A tryptophan in a surface loop was the most distinctive residue of the site, lying beside a helical patch of phenylalanine, methionine and leucine bordered by charged side chains. The target was a bacterial large polyvalent protein-associated domain-containing protein, possibly a single domain of it, and the binder was a 73-residue miniprotein. All structures and binding outcomes described here were computed predictions, and none was measured.

Target sequence: MDDILNKDERFRYMLLDRMRTDCEYYLGNGGRNARELWAGDEQLQIEYMVALYNSFDEDSKPQWLTLDEIYEFKELMCDNSYK

Starting binder sequence: MIAFEKVAEWLREEAKKAAEAGDEISKLAYEYVLEMLKLEKAAGNIPDDADDDELLRKYKYDVEKIKEKLKAQ

Initially, the binder's second helix lay against the target's tryptophan, W38, and the patch of F11, M14 and L15. Its third helix ran past target residues R10, M14, D17, R18, T21 and E36. Each step introduced one or more substitutions into the incumbent, the best design so far, and was compared with it.

## Step 1: A50P

A50P placed proline in a binder loop, where the alanine had no stable contact with the target. Predicted affinity was essentially unchanged, and the starting design remained the incumbent. The proline made no lasting contact either, and the loop apparently tolerated its more rigid backbone.

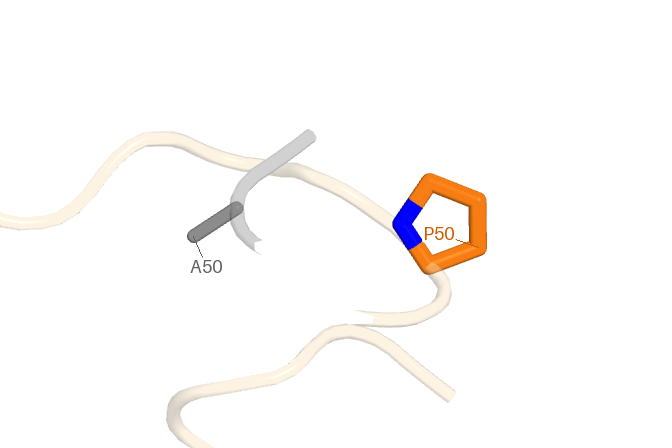
A50P with the old binder overlaid on the new pose, the old side chain gray and the new one orange; target residues, blue in close-ups, are too distant to be drawn. Throughout, dashed lines are the polar contacts of just the one model drawn; only those that persist from model to model count as bonds in the text.

## Step 2: N45A

Binder loop residue N45, changed here to alanine, had packed against target A39 and hydrogen-bonded to its backbone. The variant was predicted to bind about as tightly and was not retained. Alanine kept the packing without the hydrogen bond, suggesting that the bond contributed little.

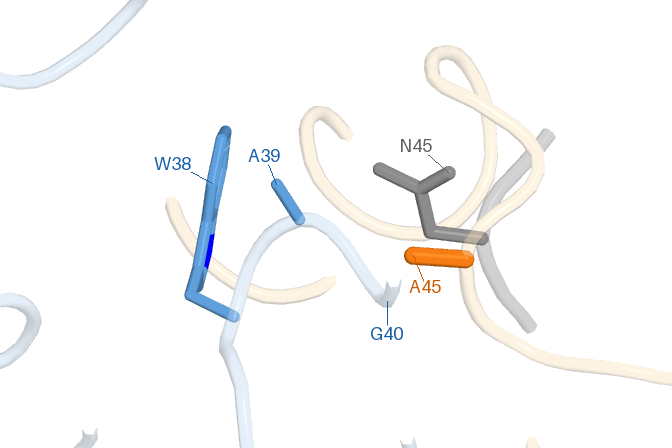
N45A beside target W38, A39 and G40.

## Step 3: L28I

L28I altered a residue of the binder's second helix that only grazed target R10. No appreciable change in affinity was predicted, so the incumbent stood. Isoleucine grazed R10 too, and the shape of so peripheral a side chain probably mattered little.

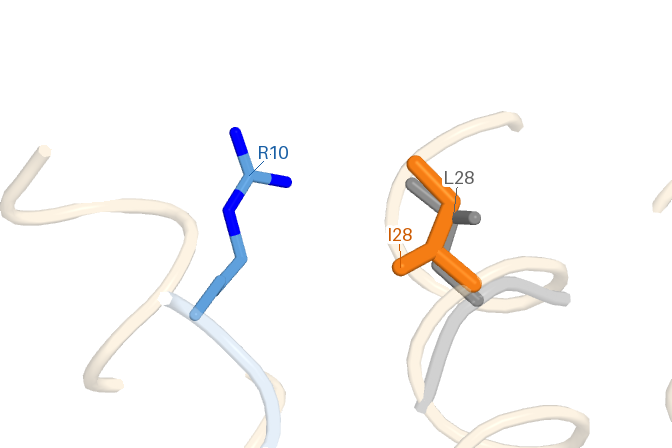
L28I near target R10.

## Step 4: E40Q

E40Q converted an acid to an amide in the binder's second helix, where the glutamate had packed against target W38. The result was a large predicted gain, and the variant became the incumbent.

Glutamine preserved the packing and added a hydrogen bond to the W38 backbone. An amide can donate a hydrogen bond to a backbone carbonyl, whereas a charged carboxylate cannot, which plausibly explained the gain. Elsewhere, binder M36 reached target R18, while binder K58 left the like charge of R18 and packed against target E36.

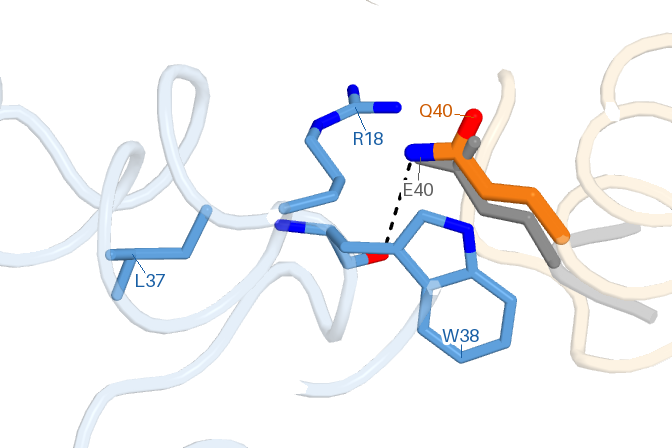
E40Q with target R18, L37 and W38.

## Step 5: D62T

In the binder's third helix, D62 had packed against target R18 and formed a salt bridge with it. Its replacement by threonine was expected to enhance affinity, and D62T was carried forward.

Threonine only brushed R18, but binder Y59 now hydrogen-bonded to that arginine, binder M36 formed a backbone hydrogen bond with target W38, and binder K69 met target M14. Some contacts of binder Y32 and L39 were lost. The salt bridge may have been worth less than this resettling of the interface, although the contacts did not establish a cause.

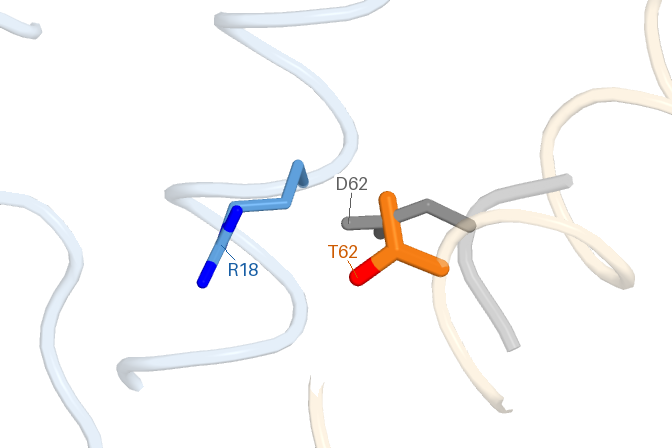
D62T beside target R18.

## Step 6: Y32E/A43L/L70E

This step combined Y32E/A43L/L70E. Binder Y32 had packed against target R10 and F11, A43 had lightly touched W38 and Y48, and L70 had rested on M14. Together the substitutions were predicted to diminish binding, and they were discarded.

Both new glutamates formed salt bridges with target R10, and L43 packed against I4, W38 and Y48. However, E32 lay near the like charge of target D8, and position 70 lost its contact with M14. Exchanging nonpolar packing for charge may have been costly, but this variant could not assign the loss to any one substitution.

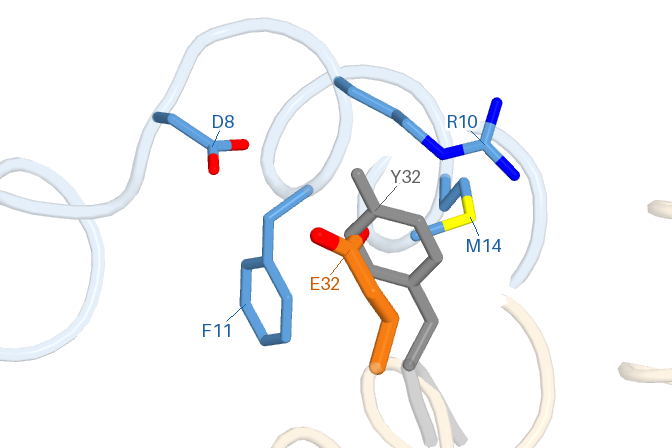
Y32E with target D8, R10, F11 and M14.

## Step 7: K65R

K65R exchanged one basic residue for another in the binder's third helix, where the lysine had no persistent target contact in the incumbent. Predicted binding stayed about level, and lysine was kept. Arginine formed a salt bridge with target D17 and a hydrogen bond to T21, but its proximity to the positive R20 may have offset both.

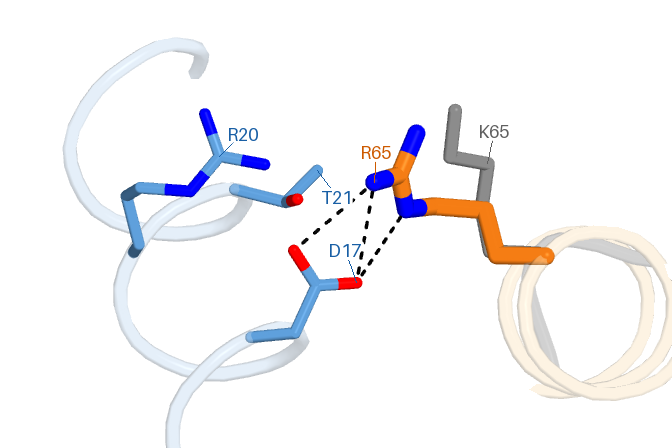
K65R with target D17, R20 and T21.

## Step 8: L39N

L39 of the binder's second helix, which packed against target K7, F11 and W38, was changed to asparagine. This was expected to reduce affinity sharply, and the incumbent was retained. The variant could not be placed reliably on the target, so its contacts were unknown. A small polar amide was probably a poor substitute for leucine between two aromatic side chains.

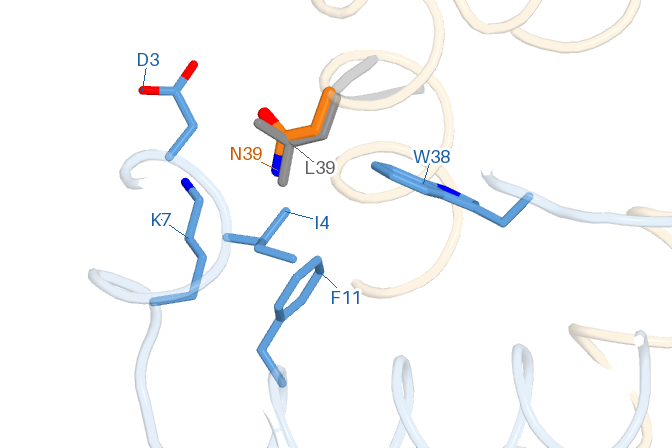
L39N overlaid on the earlier design's pose, with target D3, I4, K7, F11 and W38.

## Step 9: Q40L

Q40L replaced the binder glutamine that packed against target W38 and hydrogen-bonded to its backbone. The variant was predicted to bind far more weakly and was set aside.

Leucine still packed against W38 but could not form the hydrogen bond. Binder N45 also lost a bond to the W38 backbone, and Y59 lost its bond to target R18. Since glutamate, glutamine and leucine all packed on the tryptophan, the likely advantage of glutamine was its hydrogen-bond donor, rather than merely its lack of charge.

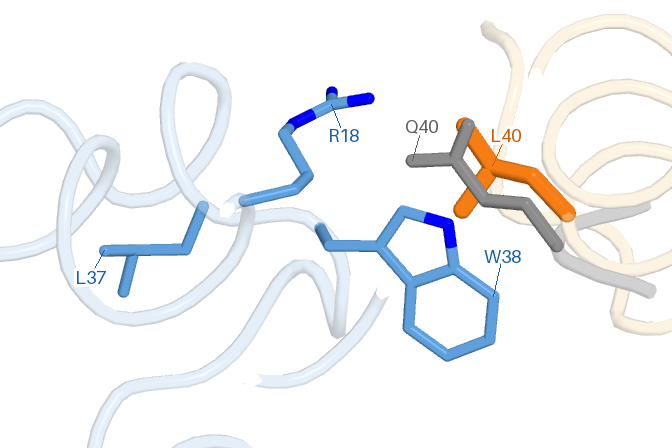
Q40L with target R18, L37 and W38.

## Step 10: M36F

Binder M36 sat centrally in the second helix, packing against target F11, M14, L15 and R18 and making a backbone hydrogen bond with W38. M36F left predicted affinity much as it was and was not adopted. Phenylalanine reproduced these contacts, although binder L39 lost its packing on W38. The patch seemed to accept either large nonpolar side chain.

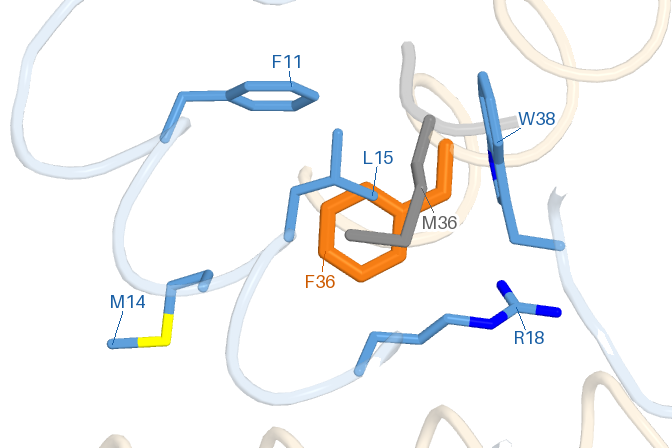
M36F against target F11, M14, L15, R18 and W38.

## Step 11: E35A

E35A shortened a residue of the binder's second helix that had packed against target K7 and F11 and formed a salt bridge with K7. Neither a gain nor a loss was predicted, and the incumbent stayed. Alanine touched only F11. The salt bridge thus appeared dispensable, as is common for ion pairs that compete with water.

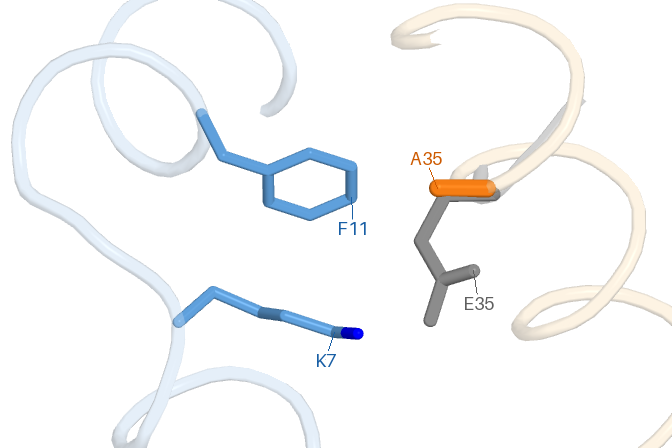
E35A with target K7 and F11.

## Step 12: K58E

K58E reversed a charge in the binder's third helix. The lysine had formed salt bridges with target D22 and E36, and had also packed against E36 and hydrogen-bonded to its backbone. A predicted loss followed, so lysine was kept.

Glutamate found a salt bridge with target R35 but gave up the lysine's interactions and lay near the like charge of E36. This acidic part of the target evidently suited a positive side chain better.

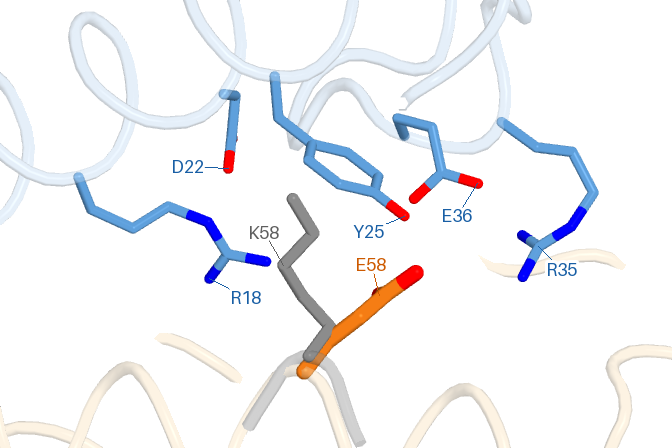
K58E among target R18, D22, Y25, R35 and E36.

## Step 13: K17E

K17E reversed a charge in the binder's first helix, at a position with no regular target contact. The variant was expected to bind much like the incumbent and was not taken forward. Glutamate also stayed clear of the target, which probably explained the indifference to charge.

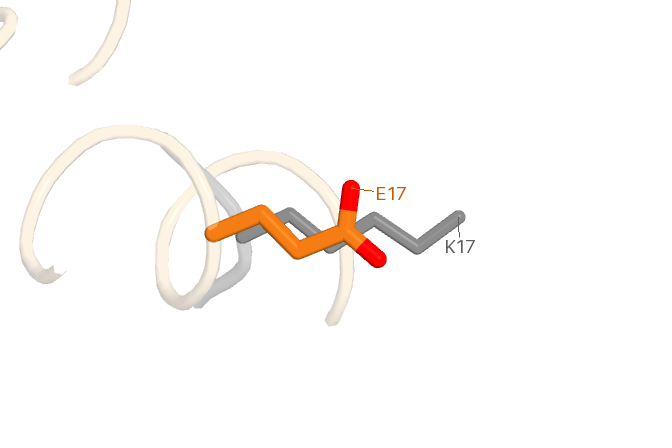
K17E, with no target residue near enough to be drawn.

## Step 14: M36S/L39E/E54R

M36S/L39E/E54R altered both contacting helices. Binder M36 had covered target F11, M14, L15 and R18, L39 had packed against K7, F11 and W38, and E54 had lain near the like charge of target E36. The combination was predicted to diminish binding severely and was rejected.

No dependable binding arrangement emerged. Making two central nonpolar residues polar was the likeliest cause, in keeping with L39N, but the effects of the three substitutions could not be separated.

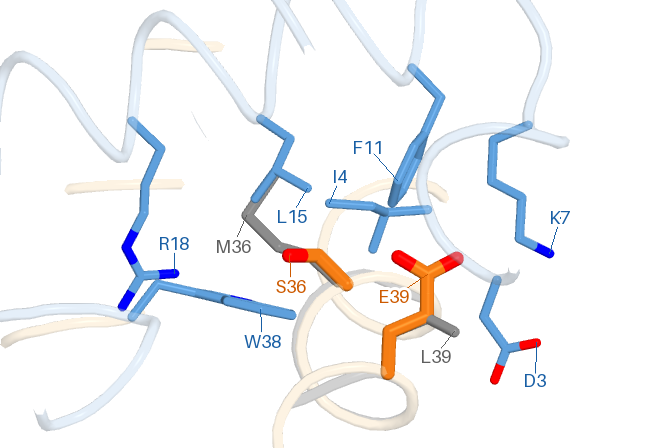
M36S/L39E overlaid on the earlier design's pose, with target D3, I4, K7, F11, L15, R18 and W38.

## Step 15: Y32E

Y32E was now tested alone, removing the binder tyrosine that packed against target R10 and F11. Predicted affinity was comparable to that of the incumbent, which remained in place. Glutamate packed against target M14 and lay near the like charge of D8. The loss in step 6 therefore seemed to involve A43L, L70E or an interaction among the substitutions.

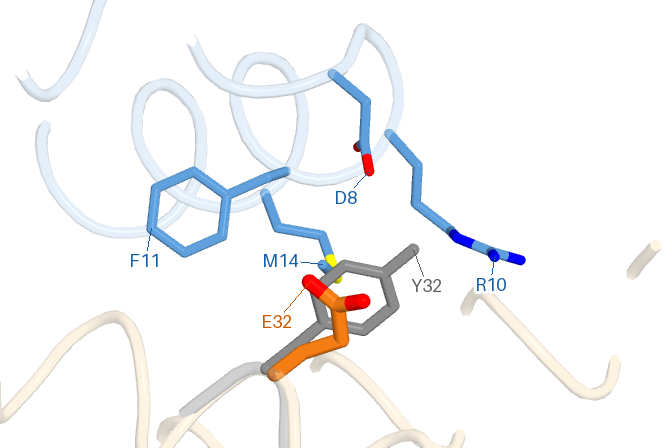
Y32E with target D8, R10, F11 and M14.

## Step 16: N45A/E54L/Y59S

N45A/E54L/Y59S changed the binder's loop and third helix. In the incumbent, N45 hydrogen-bonded to the backbone of target W38 and packed against A39, E54 lay near target E36, and Y59 hydrogen-bonded to R18. The set was predicted to boost binding, and all three substitutions were carried forward.

A45 still packed against A39 and made a backbone hydrogen bond with target R35. L54 packed against R35, while S59 had no consistent contact. Binder L39 also reached target D3 and I4, and K65 formed a salt bridge with D17. Replacing the repulsion at position 54 with packing was a plausible contributor, especially as N45A had been neutral in the starting design, but no variant isolated it.

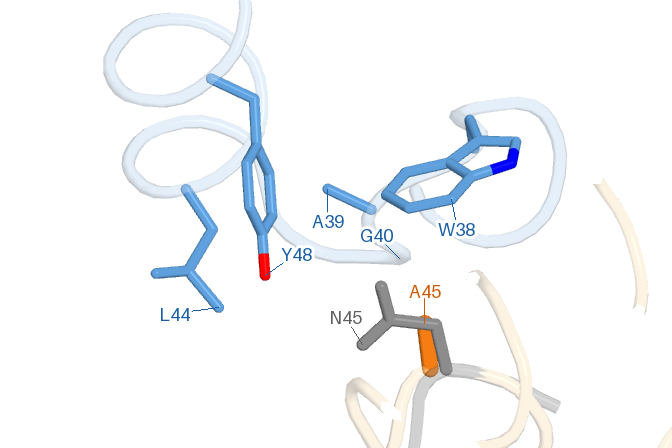
N45A with target W38, A39, G40, L44 and Y48.

## Step 17: E35D

E35D shortened the binder acid that packed against target K7 and F11 and paired with the charge of K7. Predicted binding was effectively the same, and glutamate was retained. Aspartate kept the salt bridge and the F11 contact. Together with E35A, this suggested a permissive position.

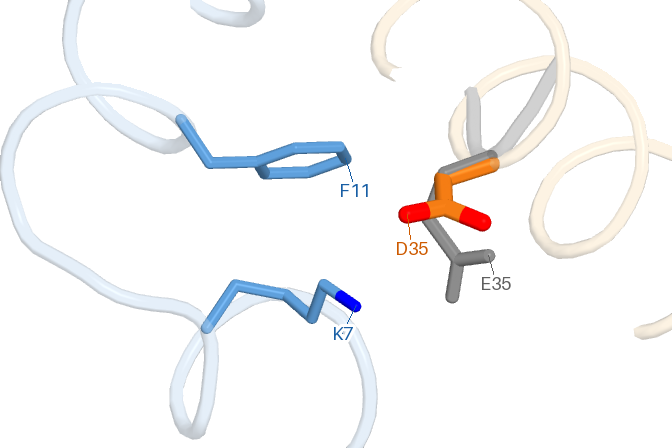
E35D with target K7 and F11.

## Step 18: Q73M

Q73M changed the binder's C-terminal residue, which had made only glancing contact with target R10. The substitution was expected to leave affinity about unchanged and was not kept. Methionine packed against target R10 and Y13, and binder K69 gained contacts with Y13 and M14. Packing at a chain end, which is often mobile, may have added little.

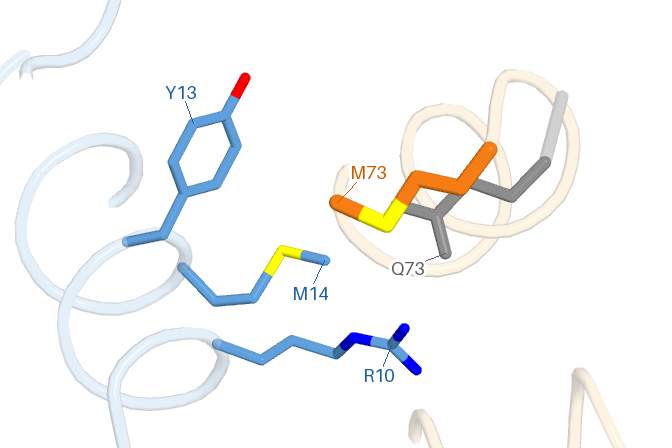
Q73M with target R10, Y13 and M14.

## The resulting design

The best design overall was that of step 16, carrying E40Q/N45A/E54L/Y59S/D62T. It was predicted to bind far more tightly than the starting design, with a confidently modelled interface.

Final binder sequence: MIAFEKVAEWLREEAKKAAEAGDEISKLAYEYVLEMLKLQKAAGAIPDDADDDLLLRKSKYTVEKIKEKLKAQ

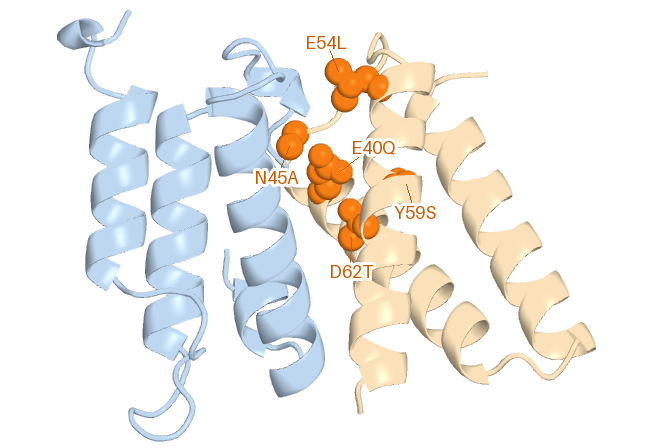
The whole final complex, with the target pale blue, the binder pale orange and the side chains that differ from the start as orange spheres.

## What the predictions favored

The predictions favored nonpolar cover for target F11, M14, L15 and W38, supplied chiefly by leucine at binder position 39 and methionine or phenylalanine at 36. Binder Y32, I66 and L70 extended that cover, although Y32 was replaceable. At position 40 they strongly favored glutamine, which both packed against W38 and hydrogen-bonded to its backbone.

Along the third helix, the preferred residues were lysine at 58, facing target D22 and E36, and threonine rather than aspartate at 62, beside R18. Leucine at 54, against target R35, was favored only as part of a combination with A45 and S59. The substitutions tried at binder positions 17, 28, 35, 50, 65 and 73 made little predicted difference, even when they added salt bridges or packing.

The predictions argued against a polar residue at binder position 39, against side chains at 40 that cannot donate a hydrogen bond, and against a negative charge at 58.